The binder covers a surface of strands, loops and short stretches of helix, where nonpolar side chains lie beside polar and acidic ones. The target is an Activator of Hsp90 ATPase homologue 1/2-like C-terminal domain-containing protein from Bacillales.

Target sequence: MNFDQRSVFIDADLDTVWKALTIDGSFSTWYAPGSEWTIPRLEAGEKAVFTLMPNEHNQLEEGEHVEMIFTIEEVIPNSRFSYSSDMDGLKFVFDLSPEEDGTRVHINMDGFELSLANLKAFAEGRELPNR

Starting binder, a helical minibinder of 94 residues: MSKKKKRILRILRKLKEDIEEMEEENKGDPEKLKRIERALEVIEELMEDIENNPDVVERLKEYMRELLKLLSKVATSFRKFLEDLLYIQYLVRR

A model of the two together, with the target as the first chain:
């Protein structure tokens, strides 16, 4: 209860939540609807690509797109998925742990409360609360 | 100033306007107002840093983390701030 900004309880099993984090079509849906996240190989040392396109939320100009390259750091099934930005080295770490009948997901930084709420809704089969 | 710097500052001015709008919407919530006021300070510091210091890229990660931390607790449409901050980071490093 003292990590409510960095964690969320999800009423779904570890495998369901793991897939929501690591299958690129799933990740894209809850994290940034309308943006693309591509993971060609889910293995440490491989690259993941986040593609940012112009949309109603951002100030990219029409005809622009930004590709942000990440290196996958850790893939511990049903336990940890982490990656870092090739641009500045910022590391993102998602930890999963069993909690009662579901899964607790924790991220290593603030700023993801709305995205974590989306992850919860997605993994529970509900509509996303934040778009 | 360069075309790139002008563009980054324009994006930051729009972000500042959006955050000021949040300030109006949250006048009744002192804790959210404190976070919003701090976010405005951080944006102004970043704008000044971009304008005056060629090595701002070394501090960009800290600016980004601080803004994300502050805005994540007050924004109803957090995605727009995230995407513009990522875009600024891309532009600065390009």
């Amino acid at each position: 209860m003292n990590f409510d900004q960095r964690s969320v309880f999800i009423d779904a099993d570890l495998d369901t939540v793991w897939k929501a984090l690591t299958i690129d079509g799933s990740f894209s849906t809850w994290y940034a609807p309308g943006s693309e996240w591509t993971i060609p190989r889910l293995e440490a040392g491989e690259k993941a690509v986040f593609t940012l396109m112009p949309n109603e939320h951002n100030q990219l100009e029409e005809g622009e797109h930004v590709e942000m390259i990440f290196t996958i750091e850790e893939v511990i099934p049903n336990s940890r998925f982490s990656y870092s930005s090739d641009m500045d080295g910022l590391k993102f770490v998602f930890d999963l742990s069993p909690e009662e009948d579901g899964t607790r997901v924790h991220i290593n930084m603030d700023g993801f409360e709305l995205s974590l709420a989306n992850l919860k809704a997605f993994a529970e089969g509900r509509e996303l609360p934040n778009r | 100033m360069s075309k790139k710097k002008k563009r980054i500052l324009r994006i930051l001015r729009k972000l500042k306007e959006d955050i000021e709008e949040m300030e109006e919407e949250n006048k009744g919530d002192p804790e959210k107002l404190k976070r919003i006021e701090r976010a405005l300070e951080v944006i102004e510091e970043l704008m000044e840093d971009i304008e005056n210091n060629p090595d701002v890229v070394e501090r960009l990660k800290e600016y980004m983390r601080e803004l994300l931390k502050l805005l994540s607790k007050v924004a109803t449409s957090f995605r727009k701030f995230l995407e513009d901050l990522l875009y600024i980071q891309y532009l600065v490093r390009r």

Every structure and effect here is computed, not measured, with each outcome resting on how a structure prediction model rates the interface. Each candidate is made from, and compared with, the parent sequence, meaning the best design so far. All swaps are in the binder, and target residues are marked as such.

## Candidate 1

What does Y87I do in helix 4?

Result: Computed binding goes up sharply, and the swap is kept. The tyrosine lies against target Q59, L60 and V66 and hydrogen bonds to target E64. Isoleucine gives up that bond and meets target L52, N58 and L60. A compact nonpolar side chain may fit better between the two leucines.

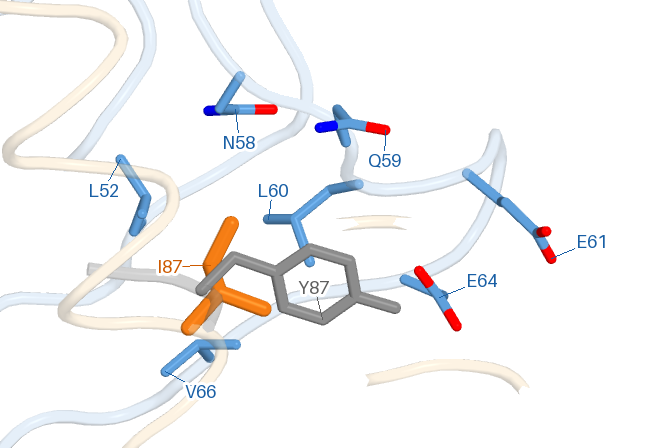
Y87I near target L52, N58, L60 and E64, with the old side chain gray, the new one orange and target residues blue. Each close-up shows one of several predicted models, with close polar atoms joined by dashes; the text follows the consensus of the predictions, so the two can differ.

## Candidate 2

How does R7E + D84E fare?

Result: Predicted binding is much weaker, and the model cannot place the binder reliably. In the parent, R7 in helix 1 forms a salt bridge with target E64, and D84 in helix 4 hydrogen bonds to target Q59. Glutamate at 7 could repel target E61 and E64, while a longer acid at 84 could miss its bonds. Either might be responsible.

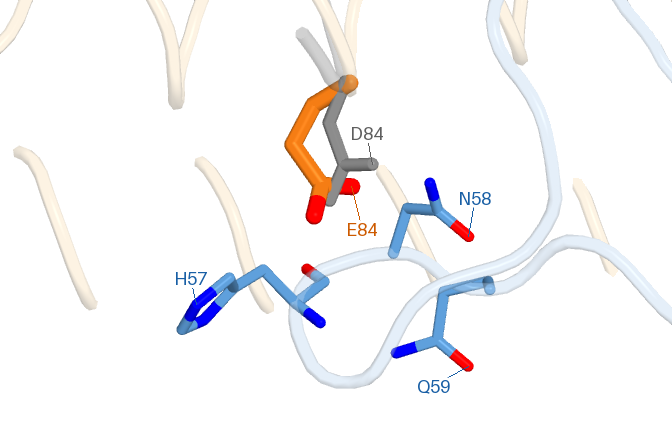
D84E with target H57, N58 and Q59.

## Candidate 3

What follows from S77H, in the loop before helix 4?

Result: Computed binding is essentially unchanged, so the parent stays. Serine only grazes target H57, and histidine only grazes target L114. Neither seems to contribute much.

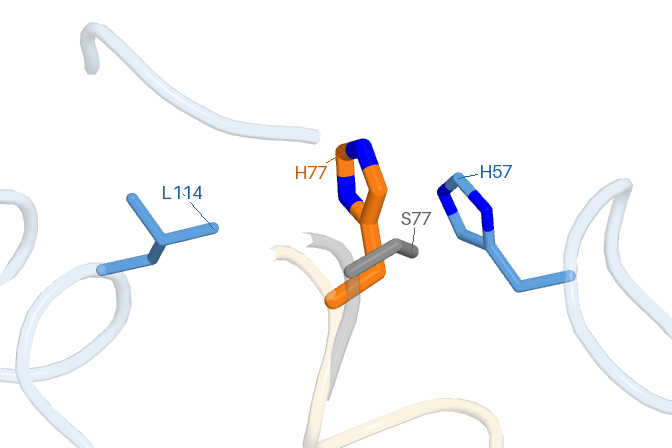
S77H with target H57 and L114.

## Candidate 4

What happens with F78L + L86W, both in helix 4?

Result: The pair is favored by the calculation and carried forward. L78 keeps the phenylalanine's contacts with target G111 and F112 and adds a backbone hydrogen bond to that glycine. At 86, leucine reaches only target M68, whereas tryptophan spreads across target F50, M68, F70, M87 and F92 and hydrogen bonds to target D88. Filling this nonpolar patch is a plausible reason, though the swaps arrive together.

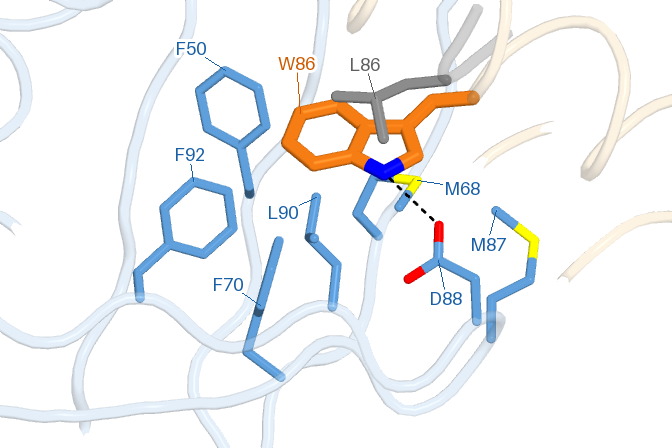
L86W with target F50, M68, F70, M87, D88 and F92.

## Candidate 5

How does R65Q + L78P compare?

Result: Computed binding goes down. In helix 3, glutamine preserves the arginine's hydrogen bond to the backbone of target D88. P78 still touches target G111 but loses the backbone bond there and the contact with target F112. Proline has no amide hydrogen to donate, which makes it the likelier cause.

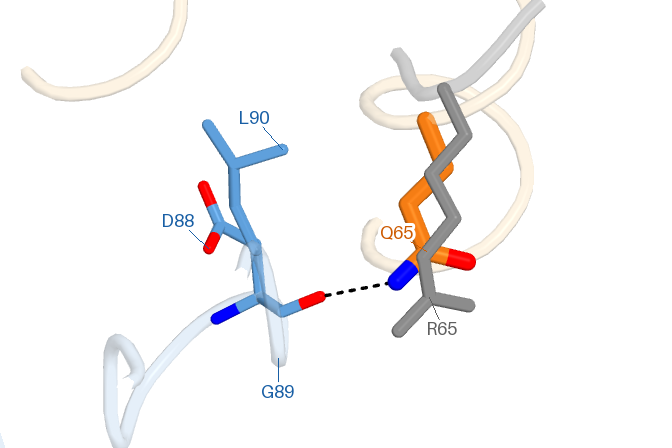
R65Q with target D88, G89 and L90.

## Candidate 6

What does R7Y + Y90W do?

Result: Predicted binding holds about level, and the parent is retained. Y7 forgoes the salt bridge to target E64 but lies against target E61 and hydrogen bonds to its backbone. In helix 4, W90 rests on target V66 just as tyrosine does. A positive charge at 7 appears dispensable in this pairing.

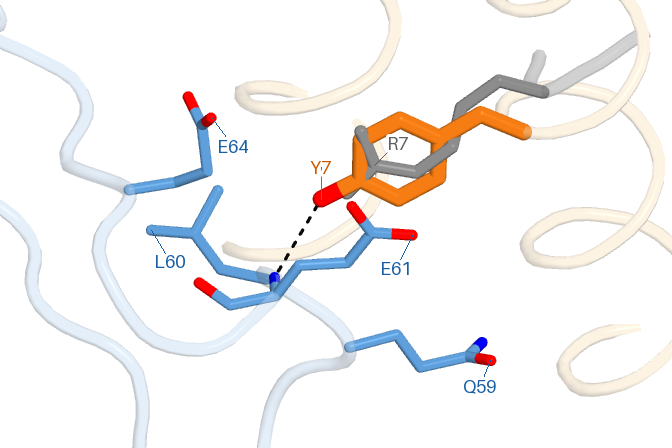
R7Y with target Q59, E61 and E64.

## Candidate 7

What comes of M64H + W86F?

Result: The calculation disfavors this candidate. M64 in helix 3 only brushes target D88, and histidine finds no lasting partner. F86 keeps just target M68 from the tryptophan's broad footprint and cannot form its hydrogen bond. This supports a role for the larger ring, without isolating it.

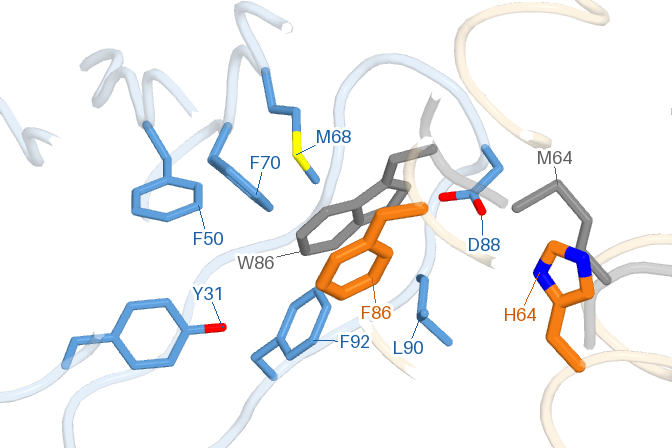
W86F + M64H with target F50, M68, F70, D88 and F92.

## Candidate 8

How does S77N + R93M fare?

Result: The calculation shows no real difference, so neither swap is adopted. N77 touches target L114, as serine now does. In helix 4, M93 stays against target M87 but lacks the arginine's hydrogen bond to its backbone, suggesting that this bond matters little.

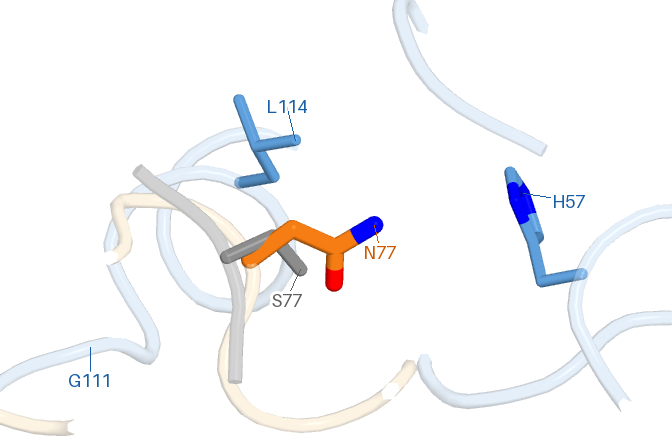
S77N with target H57, G111 and L114.

## Candidate 9

What happens with R7K + I87Y?

Result: Computed binding barely moves, and the parent stands. K7 loses a hydrogen bond to the backbone of target Q59 but forms salt bridges with target E61 and E64. Y87 trades target L52 and N58 for Q59, V66 and a hydrogen bond to E64. Undoing the first swap thus costs little here. Lysine may compensate, or isoleucine may matter less once W86 is present.

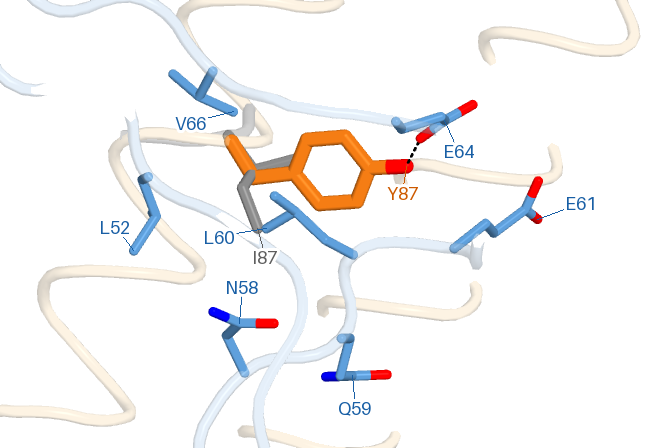
I87Y with target L52, N58, L60, E64 and V66.

## Candidate 10

What follows from R65H + Q89N?

Result: Predicted binding is stronger, and this becomes the parent sequence. Like arginine, H65 hydrogen bonds to the backbone of target D88. The shorter N89 in helix 4 keeps target M87 but gives up the glutamine's contact and hydrogen bond with target D88. These contacts do not explain the gain.

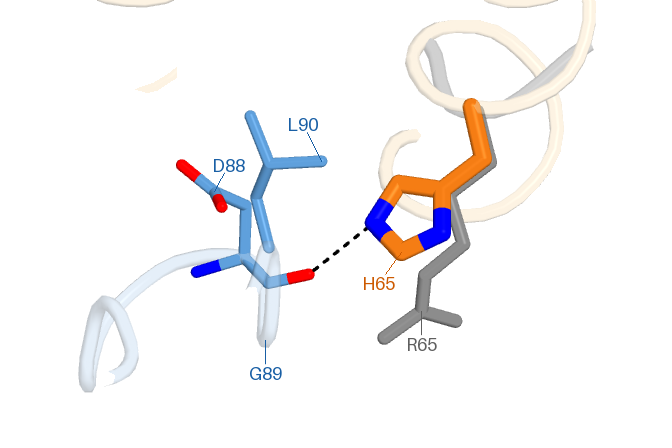
R65H with target D88, G89 and L90.

## Candidate 11

What does S77N + R79P do?

Result: Computed binding goes up, and both swaps are kept. N77 only skims target G111 and L114. Near the start of helix 4, R79 touches target A32 and hydrogen bonds to target H57 and the R131 backbone, whereas proline sits against target Y31 and F112.

The binder shifts, bringing M64 onto target M87 and giving H65 a further hydrogen bond to target D88, while helix 1 loses some contact with target Q59. Proline suits a helix's first turn and stacks well on aromatic rings, so it may drive the gain, but it is not tested alone.

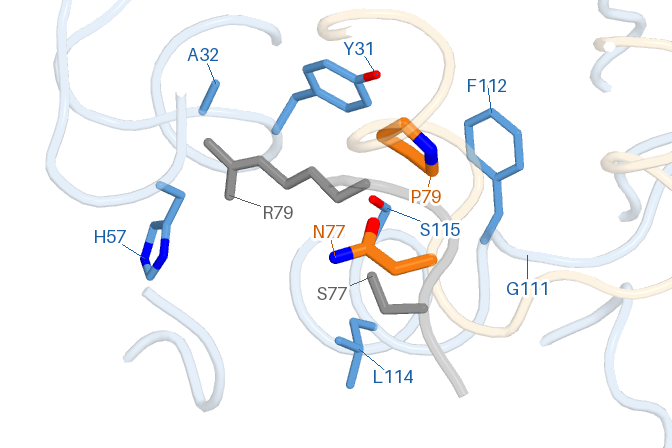
R79P + S77N with target Y31, A32, H57, F112 and L114.

## Candidate 12

How does R7K + K80I compare?

Result: Predicted binding is weaker. K7 retains the salt bridge to target E64 but loses the arginine's links to target Q59 and E61. In helix 4, I80 touches target H57 without the lysine's hydrogen bond to its backbone. Since R7K is tolerated in candidate 9, the cost may lie at 80 or depend on the shifted pose.

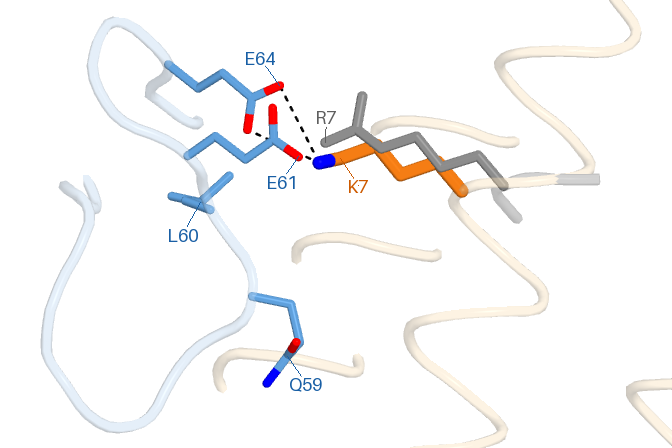
R7K with target Q59, E61 and E64.

## Candidate 13

What comes of T76E + N89E?

Result: This pair is disfavored by the calculation. Loop residue T76 hardly reaches target G111 and F112, while glutamate gains packing and backbone hydrogen bonds with target E113 and L114. E89 keeps target M87 but puts a negative charge beside target D88. Repulsion there may outweigh the added contacts.

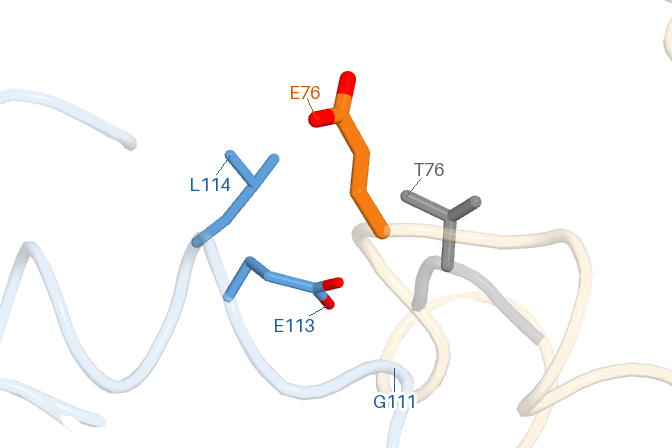
T76E with target G111, E113 and L114.

## Candidate 14

What happens with L85F in helix 4?

Result: Computed binding goes down. Leucine makes only glancing contact with target M87, and phenylalanine makes no consistent contact at all. Binder M64 and H65 lose contacts with target M87 and D88, so the extra bulk may disturb how helix 3 sits.

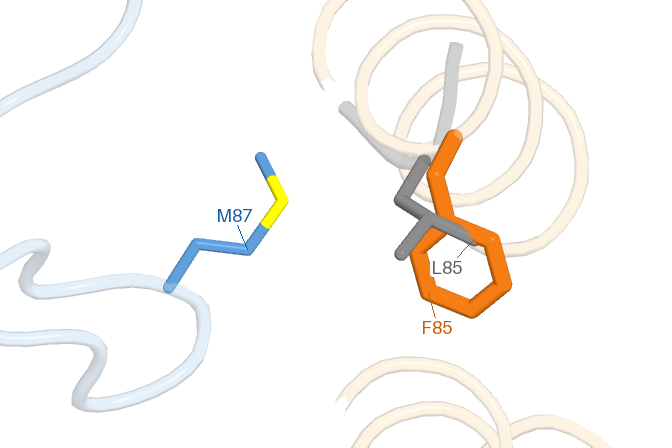
L85F with target M87.

## Candidate 15

How does K80I + N89E fare?

Result: Predicted binding is weaker than the parent's. I80 again lacks the hydrogen bond to the backbone of target H57, and E89 again brings like charges together at target D88. Either could account for the drop.

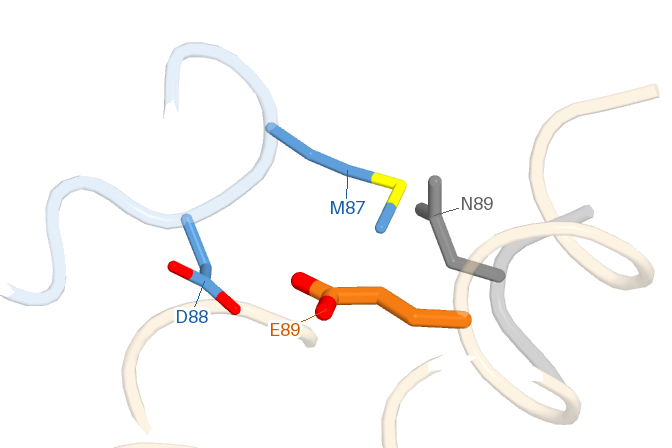
N89E with target M87 and D88.

## Candidate 16

What does R7K + T76E do?

Result: The calculation disfavors the combination. K7 keeps only the salt bridge to target E64, and E76 gains a backbone hydrogen bond with target E113. As in candidates 12 to 15, binder M64 leaves target M87 and H65 loses its extra bond to target D88, hinting that this arrangement is useful but easily upset.

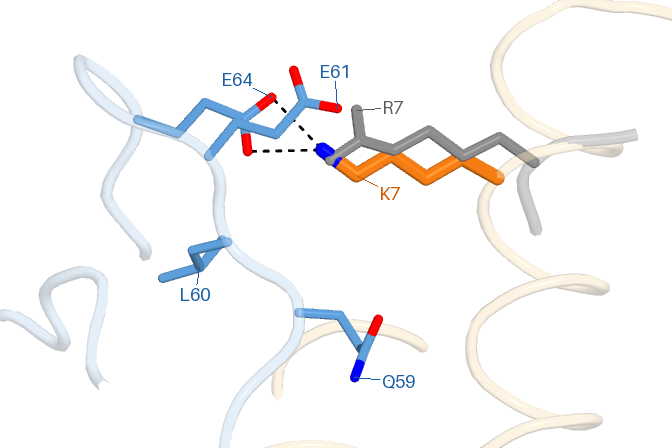
R7K with target Q59, E61 and E64.

## The final design

Candidate 11 is the best overall, with a confidently modelled interface and much stronger predicted binding than the start. It carries R65H + S77N + F78L + R79P + L86W + Y87I + Q89N.

Final sequence: MSKKKKRILRILRKLKEDIEEMEEENKGDPEKLKRIERALEVIEELMEDIENNPDVVERLKEYMHELLKLLSKVATNLPKFLEDLWIINYLVRR

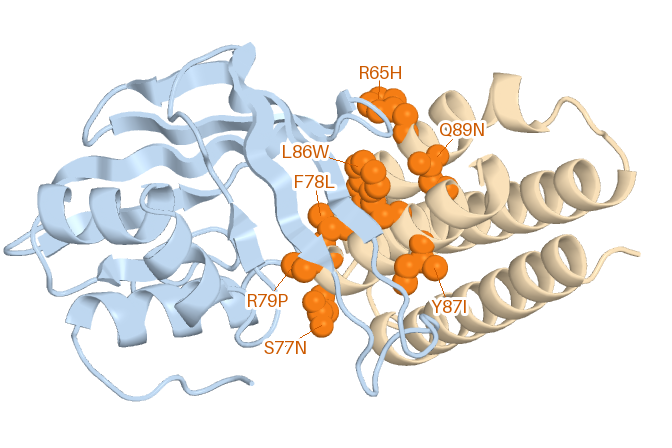
The whole final complex, with the target pale blue, the binder pale orange and side chains that differ from the start as orange spheres.

## What this target wants

The predictions favor a largely nonpolar face on binder helix 4. Position 86 suits tryptophan, which finally rests on target V66, M68, I69 and M87, with binder L82 covering target M68, F70 and F92. Position 87 suits isoleucine against target L52 and L60, although tyrosine is tolerated in one pairing. Leucine at 78 and proline at 79 meet target G111, F112 and Y31.

Around this core, the favored design has polar partners: R7 for target E61 and E64, H65 for target D88 and K80 for the backbone of target H57, with a small neutral asparagine at 89. Binder positions 77, 90 and 93 appear more forgiving.

The predictions argue against phenylalanine at 85. On the weaker evidence of paired swaps, they also discourage glutamate at 7, 76, 84 or 89, proline at 78, isoleucine at 80 and a smaller ring at 86.